# Mutating a minibinder against a bacterial tetraphosphatase

The target is the symmetrical bis(5'-nucleosyl)-tetraphosphatase from Pseudomonadota: MATYLIGDVHGCYDELIALLHKVEFTPGKDTLWLTGDLVARGPGSLDVLRYVKSLGDSVRLVLGNHDLHLLAVFAGISRNKPKDRLTPLLEAPDADELLNWLRRQPLLQIDEEKKLVMAHAGITPQWIYRPPKSARAM

The first working design is a 94-residue minibinder: GEDEDEDGRPLPPISALPPEQRELARERLRDSPPGQGWAILLDDGRFLAAIRLRDGSARAWLSRPDFDFPRIFARRAARAHFPDRPAIAAAYAQ

In silico complex, binder last:
Amino acid sequence: MATYLIGDVHGCYDELIALLHKVEFTPGKDTLWLTGDLVARGPGSLDVLRYVKSLGDSVRLVLGNHDLHLLAVFAGISRNKPKDRLTPLLEAPDADELLNWLRRQPLLQIDEEKKLVMAHAGITPQWIYRPPKSARAM
Amino acid sequence: GEDEDEDGRPLPPISALPPEQRELARERLRDSPPGQGWAILLDDGRFLAAIRLRDGSARAWLSRPDFDFPRIFARRAARAHFPDRPAIAAAYAQ
Repeated sequence: MATYLIGDVHGCYDELIALLHKVEFTPGKDTLWLTGDLVARGPGSLDVLRYVKSLGDSVRLVLGNHDLHLLAVFAGISRNKPKDRLTPLLEAPDADELLNWLRRQPLLQIDEEKKLVMAHAGITPQWIYRPPKSARAM
Repeated sequence: GEDEDEDGRPLPPISALPPEQRELARERLRDSPPGQGWAILLDDGRFLAAIRLRDGSARAWLSRPDFDFPRIFARRAARAHFPDRPAIAAAYAQ
């Protein structure tokens, strides 16, 4: 059982899948923590949301700036920008389902036992790492 | 508040919000465990960030446009939630 932390996916579905395959991420066994900005810029925001939602309890997520912007666009309050490449997601037949699921995700999660705060760190390079076994073994 | 940087100020209680925003925060936090923060979209496009602290108190902060909202909220929330552990909030100082 491993925990993976990935930030700033930004609609890069193919890259996300390749990374998870390389580390042999196994839904139901491993946990994926996503620190926000799943969508925008990259071409695969729709595929990212579909995949991440499908992971159920194998994923923990907090919302980032671009995720929040997408929710404001979905609500009709903010303007969709073509450079964000969100249109295929917004026009998808399951857009309502995906975006109502996304808007119910937290902005911040605190782990009281580990004294950890999971939040979006702004512009953070994508990376992958595992918690040390000593920290996990408690 | 004022034009000053609110970054170092405590998160205000939801009782300090206008009535409509206070009710939105109260509803969002009704079943929230302590230590989880939420973003509530307002009609003007701003986000109201809200959290229930360890002592059960409900706190909120109204975002500004074009601001590093999630990181600033995380720092303020961590400071409020772990007041005896300043290193946790300092991780979000950048």

The site combines a nonpolar helical patch at target L68 and A72 with an extended stretch from Q105 to E112 and nearby V117. Binder G35 and G37 hydrogen-bond to that stretch backbone to backbone, while the binder's second helix lays F69, P70 and F73 against target L107. All structures and outcomes here are computed predictions, not experimental measurements.

1. Together, G45E, A49M and R54K are predicted to weaken binding greatly. Binder loop residue R54 starts with a salt bridge to target E112, while G45 and A49 only graze the target. Lysine keeps the charge, so added bulk on the second strand may be responsible, but the variant has no reliable modelled placement to show this.

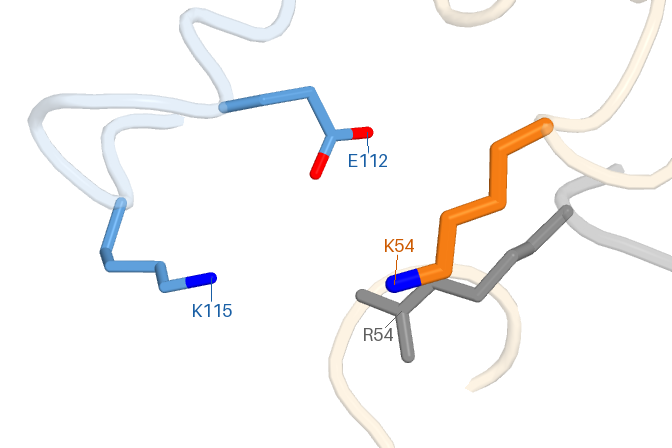
R54K near target E112 and K115, with the old side chain gray, the new one orange and target residues blue. These views use one predicted model apiece and draw its polar contacts as dashes; the description keeps to bonds found in a majority of the models.

2. F47W is computed to be neutral. On the binder's second strand, phenylalanine rests against target L68, and the larger tryptophan also reaches L71. Binder Y92 gains contacts around target G122 too, yet these additions bring no clear benefit, and the working design keeps F47.

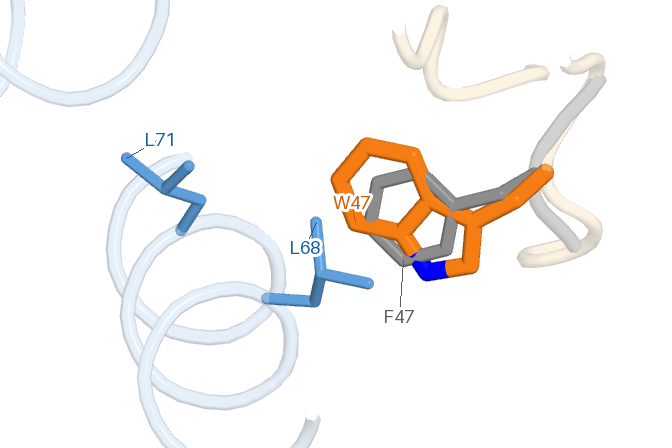
F47W beside target L68 and L71.

3. A74F, F82Y and R85M give a much poorer predicted binder, with no dependable pose. Binder loop residue F82 had rested on target I110, E112 and K115, while the other two made only glancing contact. A new hydroxyl at 82 or a ring at helix position 74 may crowd the fit.

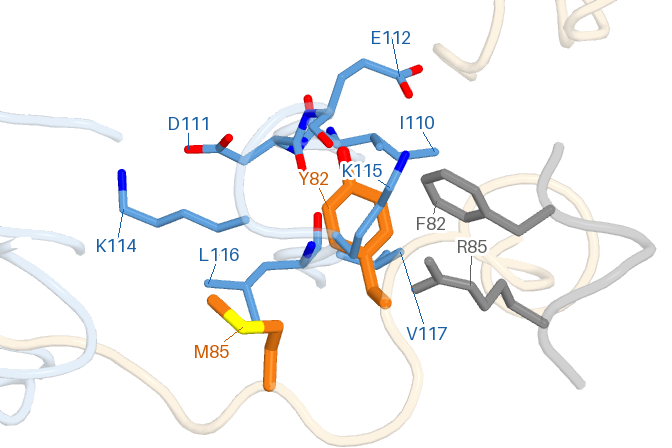
F82Y and R85M, overlaid on the earlier pose, near target I110, E112, K115 and V117.

4. The combination of L41H, D68P and R85Q is expected to hurt badly, and its placement is uncertain. L41, on the binder's first strand, had met target A72 and I77. Polar histidine plausibly suits that greasy patch less well, although the two loop mutations could contribute.

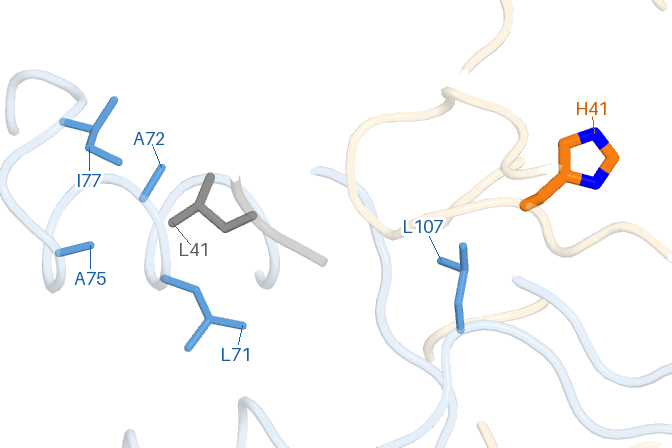
L41H, overlaid on the earlier pose, near target L71, A72, A75 and I77.

5. F73M alone is predicted to impair binding severely. The binder's helix had pressed this ring against target L107 and L108, and with methionine no convincing complex emerges. A flexible chain probably cannot replace the broad, rigid aromatic face.

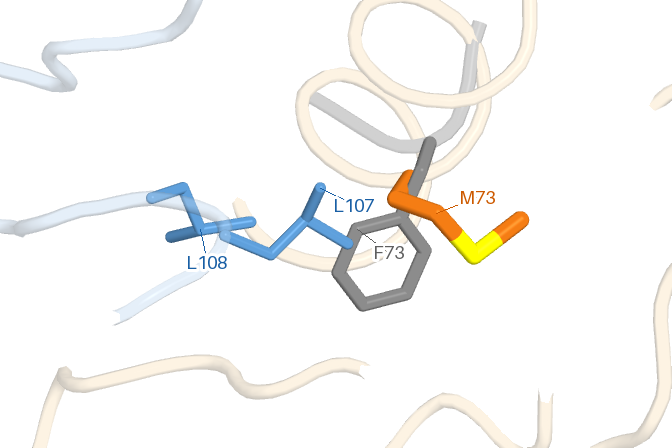
F73M beside target L107 and L108.

6. As a set, D44E, F47M and A78R are computed to be highly unfavorable, leaving the pose unresolved. The binder loses its ring against target L68 and gains a long, charged side chain where A78 had skimmed target V117. Either could be costly on a nonpolar surface.

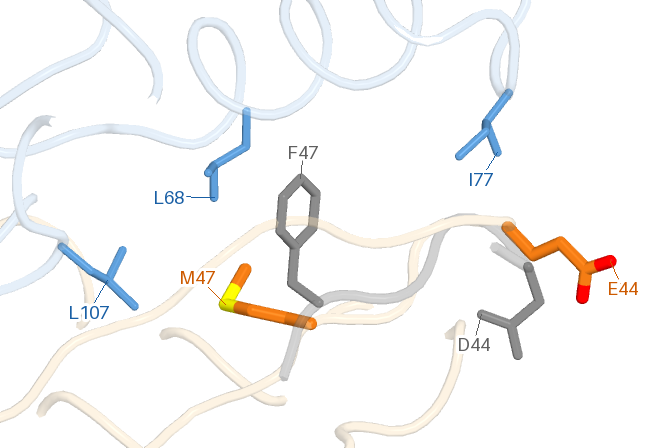
D44E and F47M, overlaid on the earlier pose, near target L68, I77 and L107.

7. Y92F is predicted to strengthen binding and joins the working design. Tyrosine, on the binder's third helix, had hydrogen-bonded to the backbone of target V117. Phenylalanine gives up that bond but lies against both V117 and A119, and binder F67 now meets target N65. Nonpolar packing seems to matter more here than the hydroxyl.

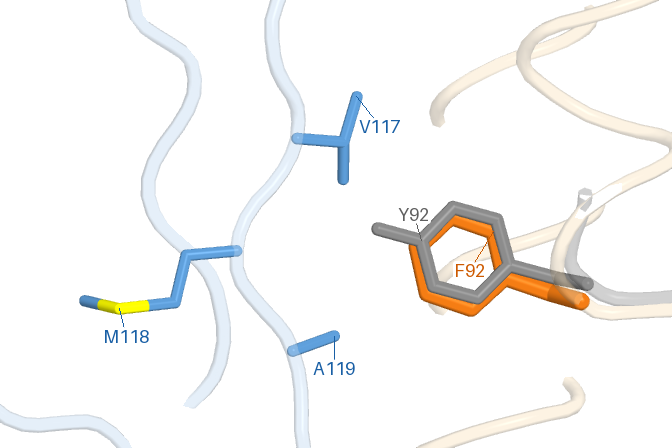
Y92F beside target V117, M118 and A119.

8. With G35Q, the design is a far poorer predicted binder. This loop position keeps its backbone hydrogen bond to target I110 and adds packing against I110 and E112, while binder Q36 reaches target P106. The contacts do not explain the decline, and the mutation is set aside.

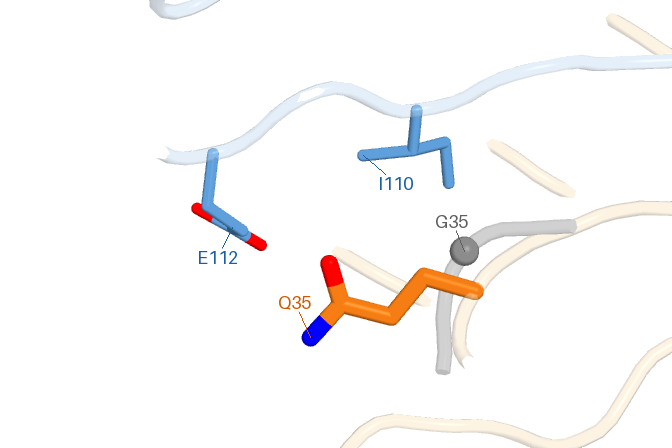
G35Q beside target I110 and E112.

9. W38F, F47W and A49G together are expected to help, and all are carried forward. Binder F38 still covers target Q105 and P106, W47 extends from target L68 to L71, and G49 gives up a faint contact with target L107. Binder R54 also no longer sits near the like-charged target K115, though some packing is lost elsewhere. Since F47W was neutral in step 2, the smaller residues may help the tryptophan settle, but no single mutation can be credited.

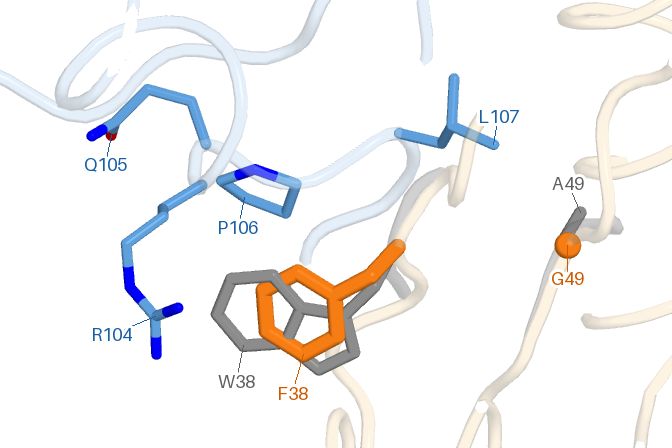
W38F and A49G near target R104, Q105, P106 and L107.

10. F38R leaves predicted binding about the same, so F38 stays. Arginine trades packing on target Q105 and P106 for a hydrogen bond to the backbone of R104. Binder D68 gains a hydrogen bond to target N65, while backbone bonds to target L108 and I110 disappear. The gains and losses may cancel.

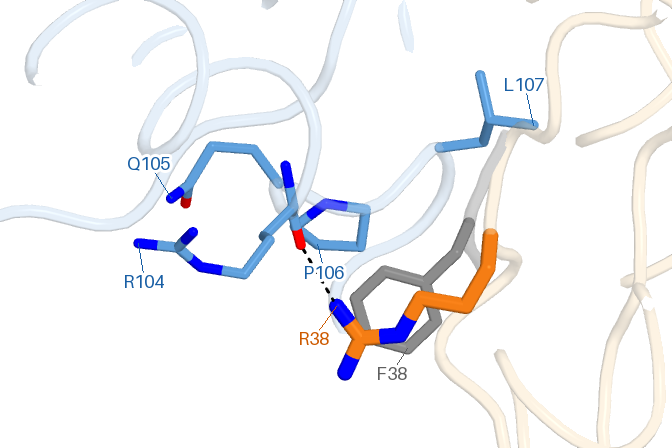
F38R beside target R104, Q105, P106 and L107.

11. Combining Q36V, I51F and P70N is predicted to weaken binding sharply, and no trustworthy pose results. P70, on the binder's second helix, had nestled against target N65, L68 and L107. Asparagine may be too polar for those leucines, though the mutations at the fringe positions 36 and 51 could also matter.

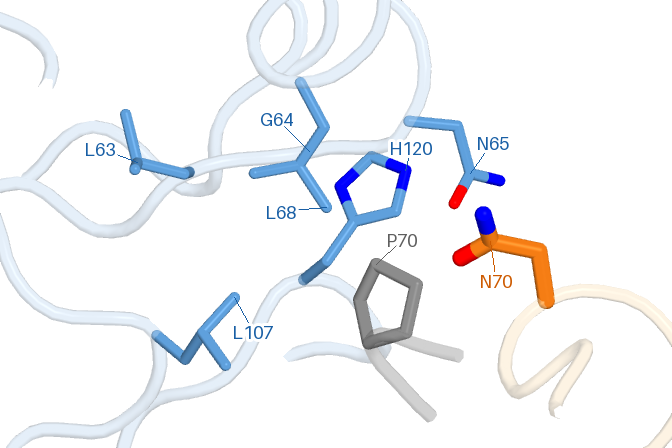
P70N, overlaid on the earlier pose, near target N65, L68 and L107.

12. The trio G35Q, P70L and A87E is computed to be strongly unfavorable. Binder G35 had bonded to the backbone of target I110, P70 had sat against target L68 and L107, and A87 had no lasting contact. The variant cannot be placed reliably, so the cause is unclear.

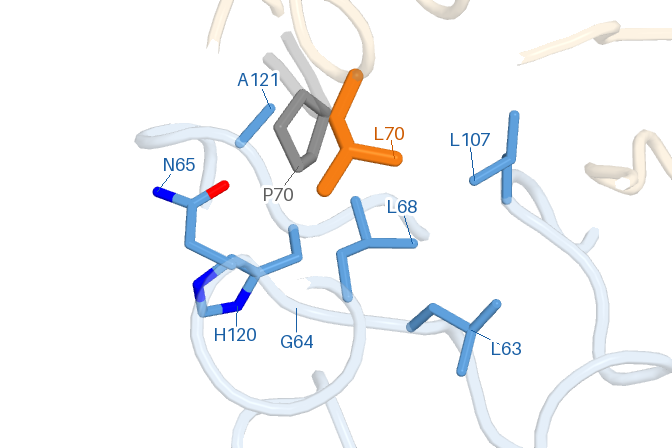
P70L near target N65, L68, L107, H120 and A121.

13. G35Q, A50V and P70L are predicted to improve binding, and enter the working design. Binder L70 keeps proline's partners and adds target G64 and H120, apparently filling the hollow more fully. Binder Q35 leaves target I110 to bond with the backbone of R104 and lean on P106, while binder G37 loses its bond to target L108. V50 makes no persistent target contact. Only A50V in place of A87E distinguishes this step from step 12, suggesting that residues away from the interface influence the fold or pose.

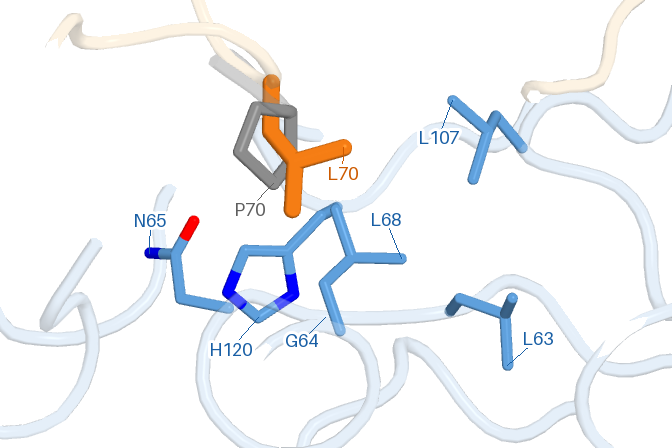
P70L near target G64, N65, L68, L107 and H120.

14. Q94D is expected to hurt greatly, and the modelled complex becomes uncertain. The mutation adds negative charge at the binder's last residue, which had no stable hold on the target, so the contacts offer no explanation.

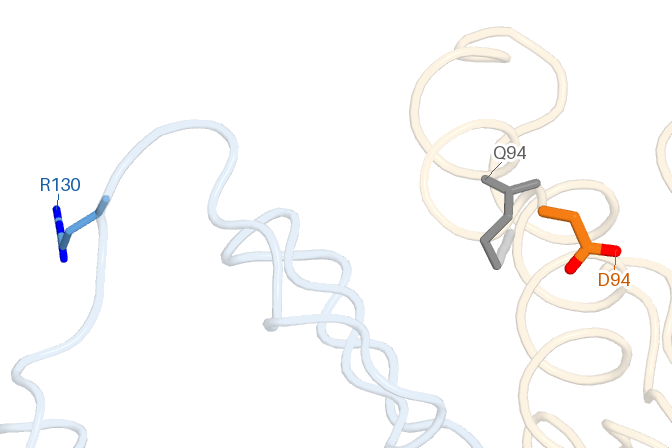
Q94D with target R130.

15. Q35Y, F82V and F92M make a much poorer predicted binder, without a credible pose. Binder F82 had covered target I110 and V117, and F92 had lain on target A119, A121 and G122. Removing both rings probably thins this packing, and tyrosine may not reproduce Q35's bond to target R104.

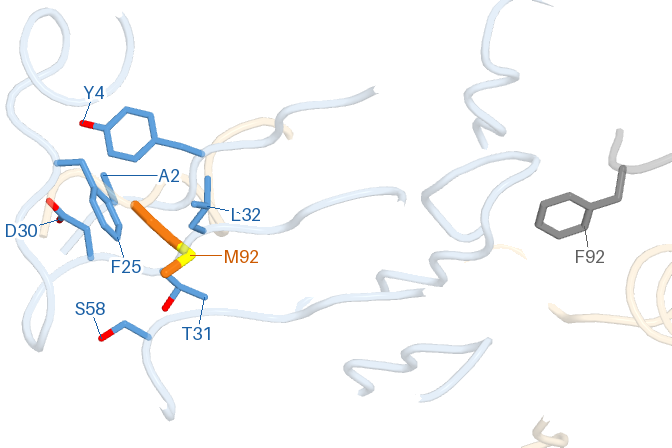
F92M, overlaid on the earlier pose, with target residues including Y4, F25 and L32.

16. Introducing D31P, L41A and R54S is predicted to impair binding heavily, with no well-defined placement. The binder gives up the side chains that formed salt bridges with target R104 and E112, and shortens the one that met target A72 and I77. Any of these losses could be responsible.

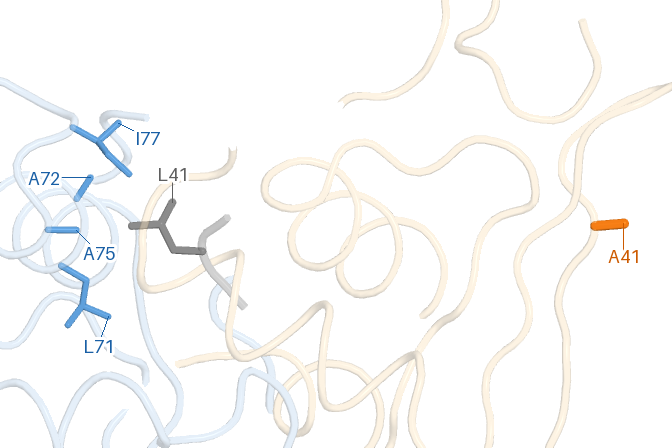
L41A, overlaid on the earlier pose, near target L71, A72, A75 and I77.

The best design comes from step 13 and carries G35Q, W38F, F47W, A49G, A50V, P70L and Y92F. It is a far better predicted binder than the start, with a confidently modelled interface.

Its sequence is: GEDEDEDGRPLPPISALPPEQRELARERLRDSPPQQGFAILLDDGRWLGVIRLRDGSARAWLSRPDFDFLRIFARRAARAHFPDRPAIAAAFAQ

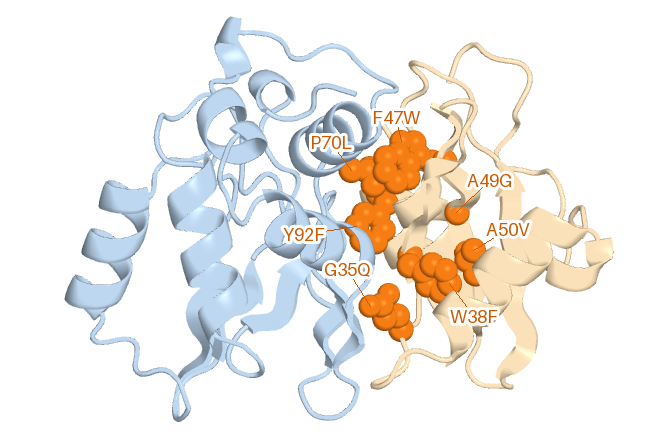
The final complex, with the target pale blue, the binder pale orange and side chains that differ from the start as orange spheres.

Against this target, the predictions favor a broad nonpolar face centered on target L68 and L107. Binder W47, F69 and F73 supply aromatic rings there, L70 reaches toward target H120, and L41 covers target A72 and I77. Phenylalanines at binder 82 and 92 extend the face over target I110, V117 and A119.

Polar contacts frame this core. Binder G37 pairs with the backbone of target L107, acidic E27 and D31 meet target R104, and basic R54 meets target E112, although no step isolates their value. Binder position 38 tolerates either an aromatic ring or arginine.

The predictions disfavor methionine in place of F73, aspartate at 94, and combinations that strip away interface rings or put polar side chains on the nonpolar patches. Glutamine at 35 and leucine at 70 are favored only in the combination that includes V50, so they are best judged as a set.